Student: Which surface of the target does this nanobody cover?

Tutor: It covers a patch of helices, with neighbouring loops and strands, on a PqqD family protein from Lysinibacillus pakistanensis. Every structure and outcome we discuss is computed, not measured.

Student: Here are the sequences, each numbered sequentially rather than by an antibody scheme.

Target: MKYTINNSVKLTIIEGESVLLNVDDGKYYGVDEVGTEILNLLENNEHISNIVNKIARIYNVEETKVAIDVKKFITKLNQLKLVHVHE

Starting binder: QVQLVESGGGLVRPGGSLRLSCAASGSFSINYRMGWYRQAPGKQRELVARITLSGSTDYADSVKGRFTISRDNAKNAVYLQMNSLKPEDTAVYYCNAIGRFVSPEEYWGQGTQVTVSS

Predicted structure:
């Protein structure tokens, strides 16, 4: 299962953190260093399981905790119409 | 829900050292930036030190060179090594965690007393 950042969303990265602007409603969303890495991996068409594996290795955190956090993050992005599911 | 539990406070003479620990439990997010704030009687709570998941740190000028923050990501724990303590460091020290995503989630510990006195 893959998620794609919506075309209405502009991603700007500043020193490892990012801002998402939804041009449809003018709302801004701040994203920290880890969330920015997840967003970069989504833009590279990475599958969720591979994203989880990469984040766990980079930060030395258990994959099961990372999977929970990645799922929460992406669910929140989807609820805010910042990403959509792509099969 | 996230719970933050501090330990390591106490009474120490000027020039002494203490090491504070803070462990996070519950549904803790790996996105959390963690840190320490302190509040002396009659004063506002102020930043002491903070650290990101990747290890980037930020310190108040008043503690630079004397305090060191560190983090164990596998344990969801953050530590504050406090050296060369001064009476001015006397305060309640609070562990803090901020998840920064769309809506900031912020959690505080109950605090641990540090008293630097001759």
């Amino acid at each position: 299962m893959k998620y794609t950042i919506n075309n209405s969303v502009k991603l700007t990265i500043i020193e490892g953190e990012s801002v998402l602007l939804n041009v449809d409603d003018g709302k801004y969303y701040g994203v920290d260093e880890v969330g920015t890495e997840i967003l970069n991996l989504l833009e590279n068409n990475e599958h969720i399981s591979n994203i989880v594996n990469k984040i766990a290795r980079i930060y030395n955190v258990e994959e099961t905790k990372v999977a929970i956090d990645v799922k929460k993050f992406i669910t929140k992005l989807n609820q805010l119409k910042l990403v959509h599911v792509h099969e | 829900q996230v719970q933050l539990v501090e330990s390591g406070g106490g009474l120490v003479r000027p020039g002494g050292s203490l090491r504070l620990s803070c462990a996070a439990s519950g549904s803790f997010s790996i996105n959390y930036r963690m840190g320490w704030y302190r509040q002396a009687p009659g004063k506002q709570r102020e930043l002491v030190a903070r650290i990101t998941l990747s290890g980037s740190t930020d310190y108040a000028d008043s503690v630079k060179g004397r305090f060191t923050i560190s983090r164990d990501n596998a344990k969801n724990a953050v530590y504050l090594q406090m050296n060369s303590l001064k009476p001015e460091d006397t305060a309640v020290y609070y562990c803090n965690a901020i998840g920064r995503f769309v809506s900031p989630e912020e959690y505080w510990g109950q605090g641990t007393q540090v008293t630097v006195s001759s």

The first mutant is S54Q. The binder's Ser54, in the CDR2 loop, hydrogen bonds to target Glu33. How does glutamine fare?

Tutor: It ranks lower than the starting design, which remains our reference, meaning the best design so far. The mutant cannot be placed reliably on the target, so I can only guess that glutamine is too long to make serine's bond.

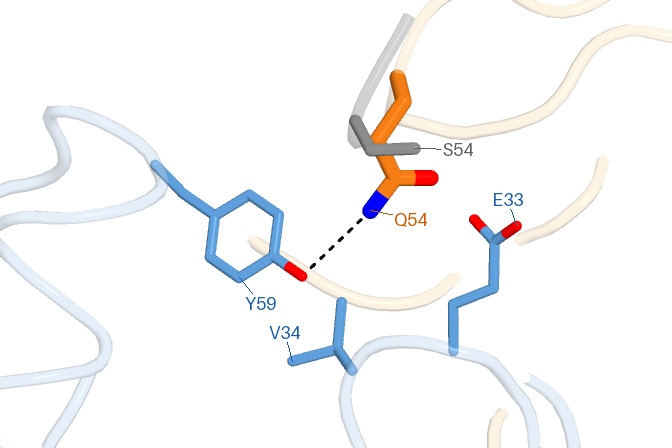
S54Q beside target Glu33, Val34 and Tyr59, with the old side chain gray, the new one orange and target residues blue. Throughout, dashed lines are the polar contacts of just the one model drawn; a bond that most other predictions lack is treated as absent in the text.

Student: What about F28Y with L53V? The binder's Phe28, in CDR1, grazes target Asp69, and its Leu53, in CDR2, rests against target Val34 and Tyr59.

Tutor: The pair is predicted to boost binding and becomes the reference. Binder Tyr28 still only grazes Asp69, while Val53 keeps the Tyr59 contact. Binder Asn31 and Val102 gain hydrogen bonds to the backbone of target Val34 and Gly30, respectively. The loops may settle better, but neither mutation can take the credit alone.

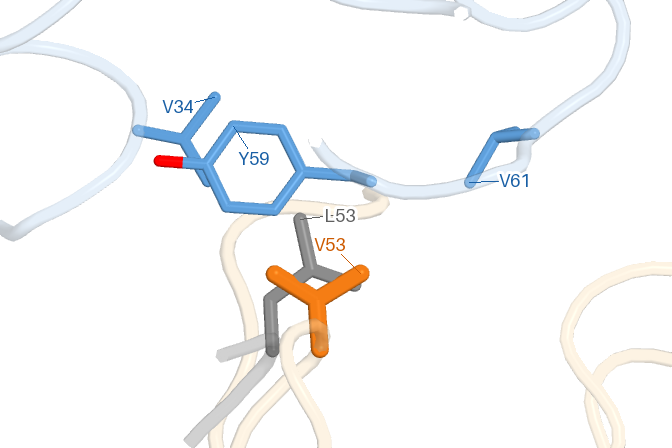
L53V with target Val34, Tyr59 and Val61.

Student: Binder Ser54 now touches target Tyr59 as well as bonding to Glu33. What does S54T do?

Tutor: It scores below the reference. Threonine stays against Tyr59 but loses the Glu33 bond, and both newly gained backbone bonds disappear. Its extra methyl group probably makes the hydroxyl harder to aim.

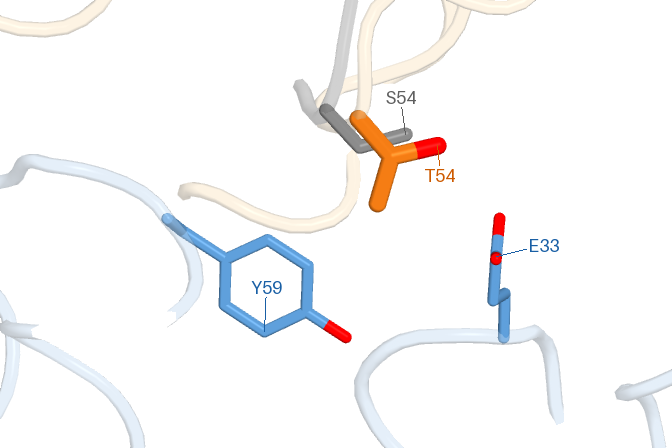
S54T next to target Glu33 and Tyr59.

Student: Take S27T with S103V. Binder Ser27, in CDR1, just brushes target Lys72, and binder Ser103, in CDR3, just brushes target Lys76.

Tutor: This mutant ranks about level, so the reference stays. Valine makes fuller contact with Lys76, while threonine remains at the fringe of Lys72. The added contact brings no evident benefit.

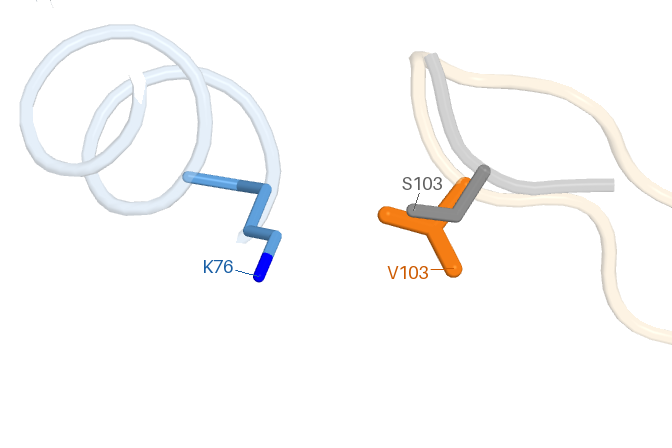
S103V beside target Lys76.

Student: And Y32S? The binder's Tyr32, in CDR1, has no consistent contact with the target.

Tutor: It ranks far higher and becomes the reference. Serine nestles against target Asp32, hydrogen bonds to it, and also bonds to the backbone of target Glu33 and Val34. Nearby contacts rearrange: binder Tyr28 settles against target Asp69 and Lys72, while binder Asn31 lets go of Val34. The likely explanation is that a small hydroxyl side chain fits close to the target's backbone, where a bulky ring cannot.

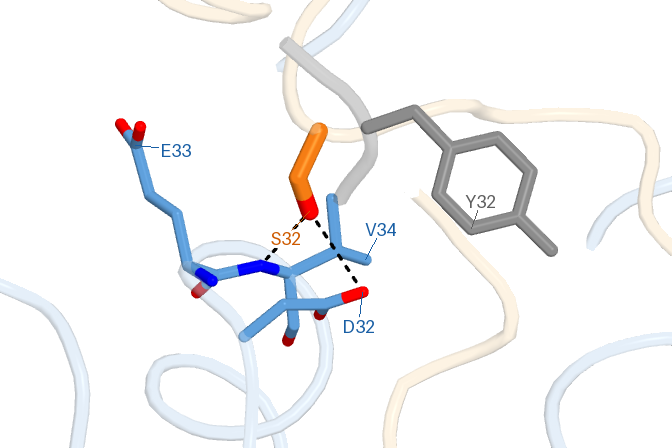
Y32S with target Asp32, Glu33 and Val34, the old binder overlaid on the new pose.

Student: Suppose S32G comes with F101Y. Binder Ser32 makes those bonds, and binder Phe101, in CDR3, lies among target Val34, Gly35, Ile38, Asp69 and Phe73, its backbone bonded to target Asp32.

Tutor: Together they are predicted to diminish binding. Glycine hardly reaches Asp32, and tyrosine contacts only Asp32 and Phe73, without the backbone bonds. One mutation removes a bonding hydroxyl and the other brings a hydroxyl to a largely nonpolar pocket, so either could be responsible.

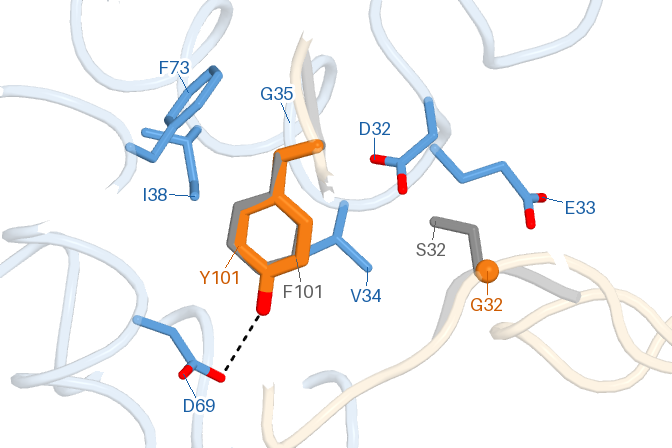
F101Y and S32G among target Asp32, Val34, Ile38, Asp69 and Phe73.

Student: How about S29V with S32N? Besides Ser32, this changes the binder's Ser29 in CDR1, which touches target Lys65 and bonds to target Asp69 through both side chain and backbone.

Tutor: That mutant scores far below the reference. Valine touches target Val34 and Asp69 and keeps the backbone bond, but has no hydroxyl for the other. Asparagine meets target Asp32 without any of serine's bonds. Binder Arg100 gains backbone bonds to Asp32, apparently too little to offset the losses.

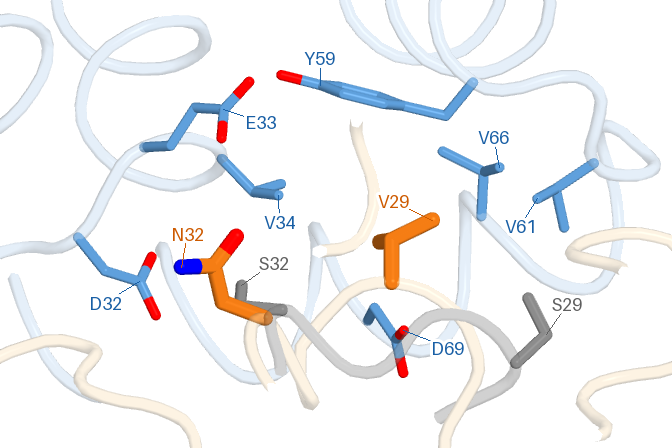
S29V and S32N near target Asp32, Val34 and Asp69, the old binder overlaid on the new pose.

Student: Next is Y28D with S32I. Binder Tyr28 lies against target Asp69 and Lys72, and binder Ser32 bonds to the target from Asp32 to Val34.

Tutor: It ranks far lower, and no trustworthy pose emerges. Plausibly aspartate is repelled by Asp69, while isoleucine adds bulk and cannot make serine's side-chain bonds. Their effects cannot be separated here.

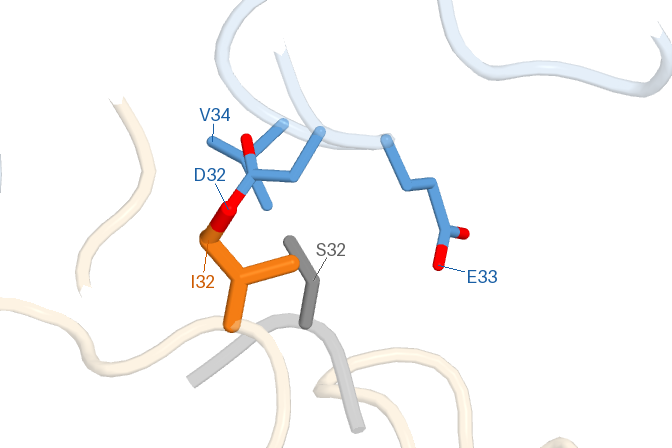
S32I beside target Asp32, Glu33 and Val34.

Student: What happens with I30V and V53E? Binder Ile30, in CDR1, touches target Val34 and Val61, and binder Val53 sits against target Glu33, Val34 and Tyr59.

Tutor: They are predicted to diminish binding sharply. The binder's placement is too uncertain to read contacts from. Glutamate would put like charges together at Glu33, and shortening isoleucine could loosen a hydrophobic contact, but both are inferences.

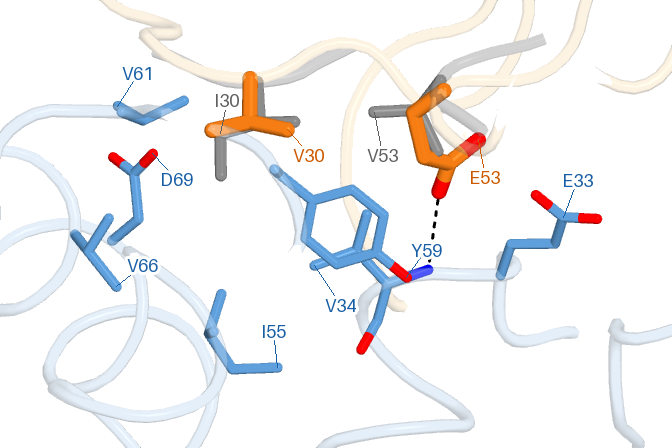
V53E and I30V near target Glu33, Val34, Tyr59 and Val61.

Student: And S27Y with S54G? The backbone of binder Ser27 bonds to target Lys72, and binder Ser54 bonds to target Glu33.

Tutor: This pair scores far below the reference. Tyrosine leans on Lys72 without the backbone bond, and glycine only skims target Glu33 and Tyr59. Losing the Glu33 bond echoes S54T, though the tyrosine may contribute too.

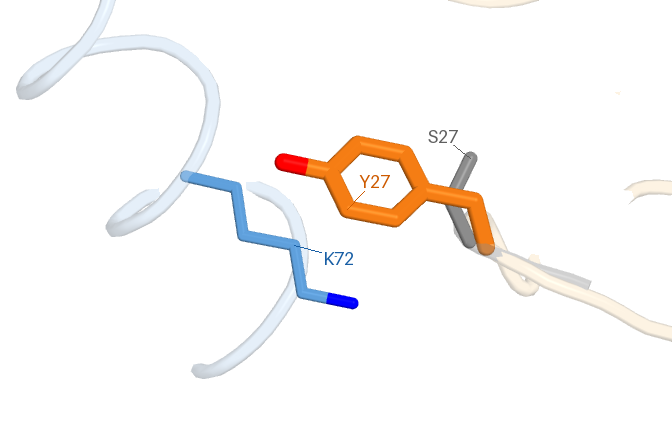
S27Y beside target Lys72.

Student: Consider T52S with P104G. Binder Thr52, in CDR2, scarcely meets target Glu33, while binder Pro104, in CDR3, rests on target Gly30 and Asp32.

Tutor: The ranking is essentially unchanged, and neither mutation is kept. Serine remains marginal, and glycine has no lasting contact. Binder Phe101 loses its backbone bonds to Asp32 while binder Arg100 gains one, so the loop may compensate by shifting.

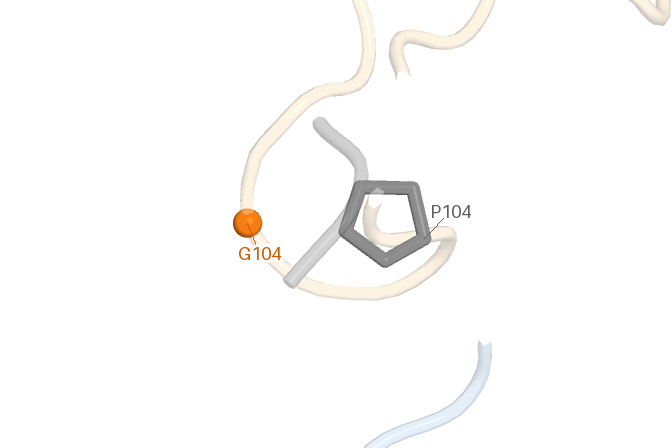
P104G, with the old binder overlaid on the new pose and no target residue near enough to draw.

Student: What of V102I with S103E, both in CDR3? Binder Val102 touches target Phe73, Lys76 and Leu77, and binder Ser103 pairs backbone to backbone with target Gly30.

Tutor: This mutant scores above the reference and replaces it. Isoleucine keeps Phe73 and Lys76 and trades Leu77 for target Tyr29 and Val31. Glutamate retains the Gly30 bond and also lies against Tyr29. In the framework, binder Ala74 gains a backbone bond with target Asn60. Fuller coverage of the target's strand may explain the gain, which belongs to the pair.

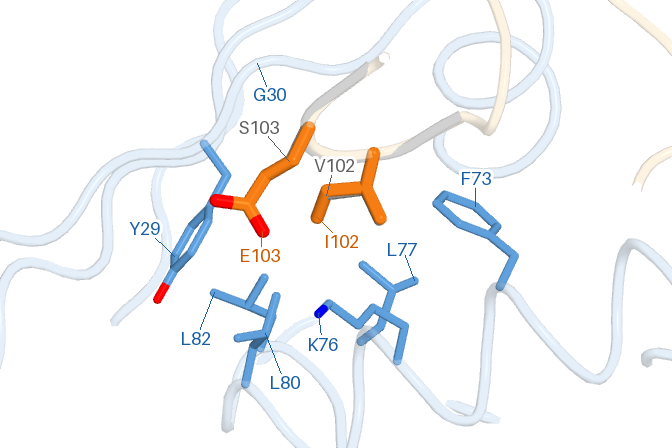
V102I and S103E with target Tyr29, Gly30, Phe73, Lys76 and Leu77.

Student: In this reference, binder Pro104 touches target Asp32. How does P104V compare?

Tutor: It ranks lower. Valine keeps Asp32 and adds target Val31, so the contacts do not explain the drop. Perhaps the loop needs a backbone shape that proline favors and flexible glycine can also adopt.

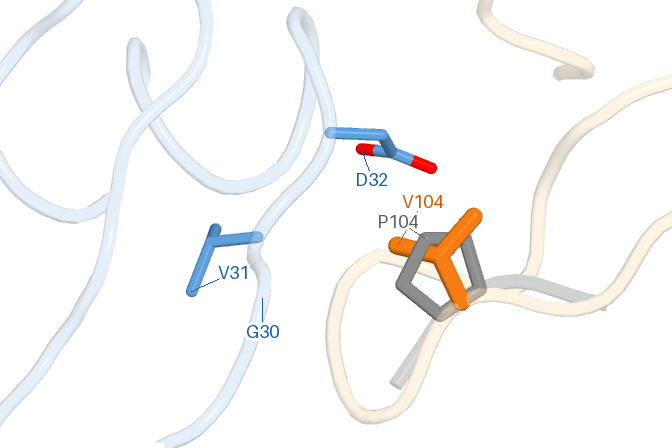
P104V beside target Gly30, Val31 and Asp32.

Student: What if Y28K accompanies P104V? Binder Tyr28 rests against target Asp69 and Lys72, and the proline against target Asp32.

Tutor: Now the mutant ranks far lower. Valine still touches Asp32, but lysine only grazes Asp69, and binder Ser27 loses its bond to Lys72. Since P104V alone costs less, Y28K probably adds harm, perhaps by replacing a broad ring with a positive charge near Lys72.

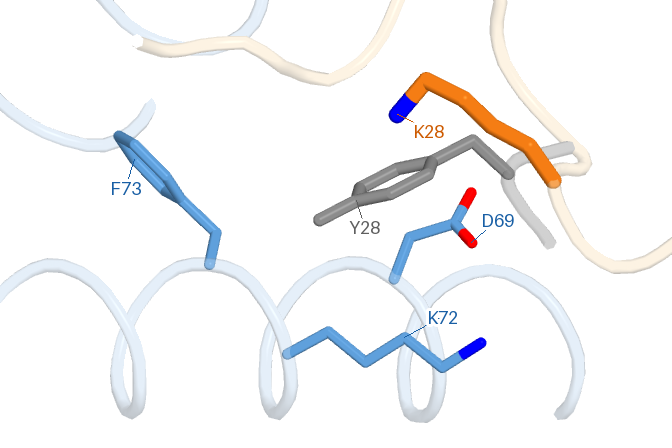
Y28K near target Asp69, Lys72 and Phe73.

Student: And S32Y on its own? Binder Ser32 currently bonds to target Asp32 and the backbone of target Val34.

Tutor: Restoring tyrosine is predicted to diminish binding greatly. It finds no stable contact, and binder Ser27 and Tyr28 both lose hold of target Lys72. This mirrors Y32S and suggests that serine helps seat the whole of CDR1.

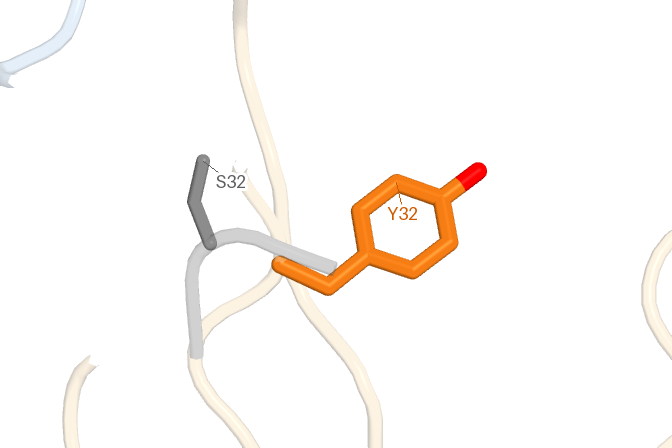
S32Y, with the old binder overlaid on the new pose and no target residue close enough to show.

Student: How does V53Y do? Binder Val53 is still against target Glu33, Val34 and Tyr59.

Tutor: It scores far below the reference. Tyrosine keeps Val34 and Tyr59 but not Glu33, and binder Ser54 loses its Glu33 bond too. The side-chain bond from binder Ser29 to target Asp69 also goes. The ring seems too large, and a new salt bridge between binder Arg33 and target Glu17 does not rescue it.

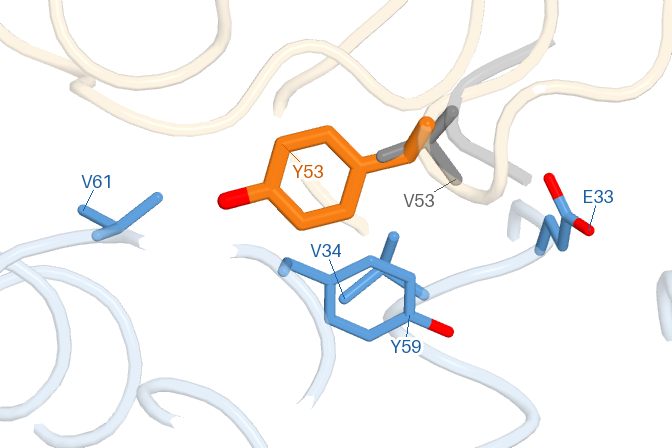
V53Y with target Glu33, Val34, Tyr59 and Val61.

Student: What about P104N, where the binder's proline meets target Asp32?

Tutor: That ranks lower. Asparagine keeps the contact, but binder Ile102 comes away from target Lys76. As with valine, a change in loop shape is a possible cause.

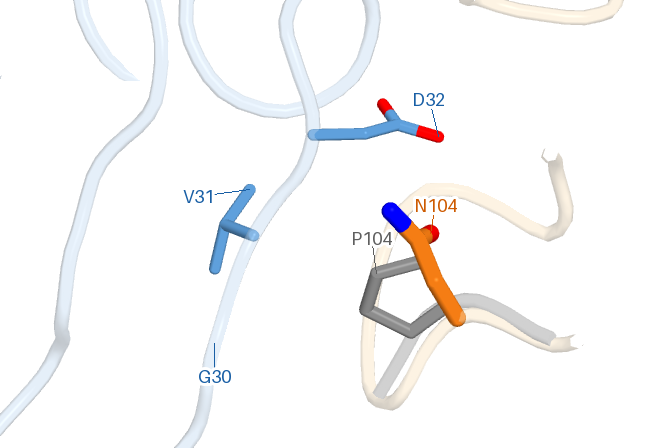
P104N beside target Gly30, Val31 and Asp32.

Student: And F101T? Binder Phe101 fills the space among target Val34, Gly35, Ile38, Asp69 and Phe73, with backbone bonds to target Asp32.

Tutor: It is predicted to diminish binding by a wide margin. Threonine keeps the backbone pairing with Asp32 and touches Asp32, Val34 and Phe73, but no longer reaches Gly35, Ile38 or Asp69. Binder Ala74 also loses its bond to target Asn60. A small polar side chain probably leaves the pocket underfilled.

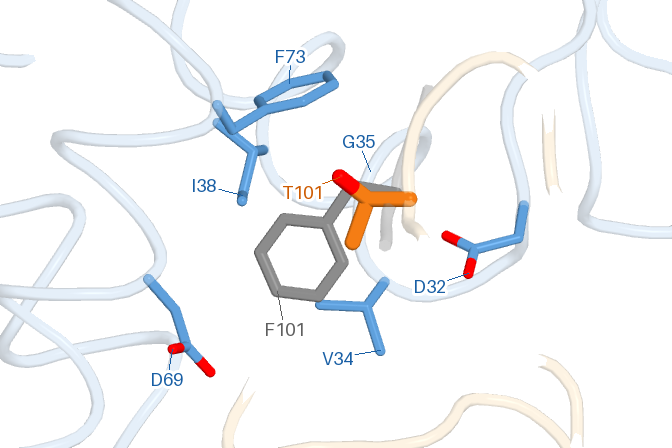
F101T among target Asp32, Val34, Gly35, Ile38, Asp69 and Phe73.

Student: Which design ranks highest overall?

Tutor: The one carrying F28Y, Y32S, L53V, V102I and S103E. It scores far above the start, and its interface is predicted with confidence.

Final binder: QVQLVESGGGLVRPGGSLRLSCAASGSYSINSRMGWYRQAPGKQRELVARITVSGSTDYADSVKGRFTISRDNAKNAVYLQMNSLKPEDTAVYYCNAIGRFIEPEEYWGQGTQVTVSS

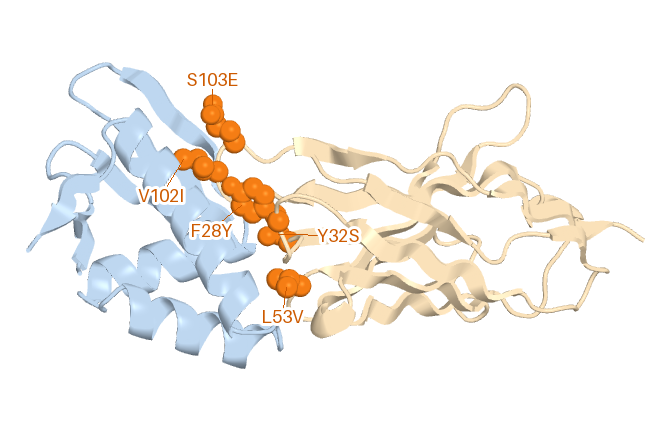
The whole final complex, with the target pale blue, the binder pale orange and side chains that differ from the start as orange spheres.

Student: So what does this target want from a binder?

Tutor: The predictions favor small hydroxyl groups facing its acidic residues. The clearest case is binder Ser32, at target Asp32 and the adjoining backbone, followed by binder Ser54 at target Glu33. Binder Ser29 at target Asp69 fits the pattern, though no mutant isolates it.

They also favor nonpolar side chains of fitting size. On the binder, that means phenylalanine at 101 between the helices, isoleucine at 102 reaching the strand, and aliphatic residues at 30 and 53 around target Val34. An aromatic ring suits binder position 28, and Glu103 and Pro104 sit well along the target from Tyr29 to Asp32, although glycine at 104 is tolerated in one paired mutant.

They disfavor replacing the binder's serine at 32 or 54, putting tyrosine at 53, shrinking 101 to threonine, or using valine or asparagine at 104. On the less direct evidence of paired mutations, charged side chains at 28 and 53 are also best avoided.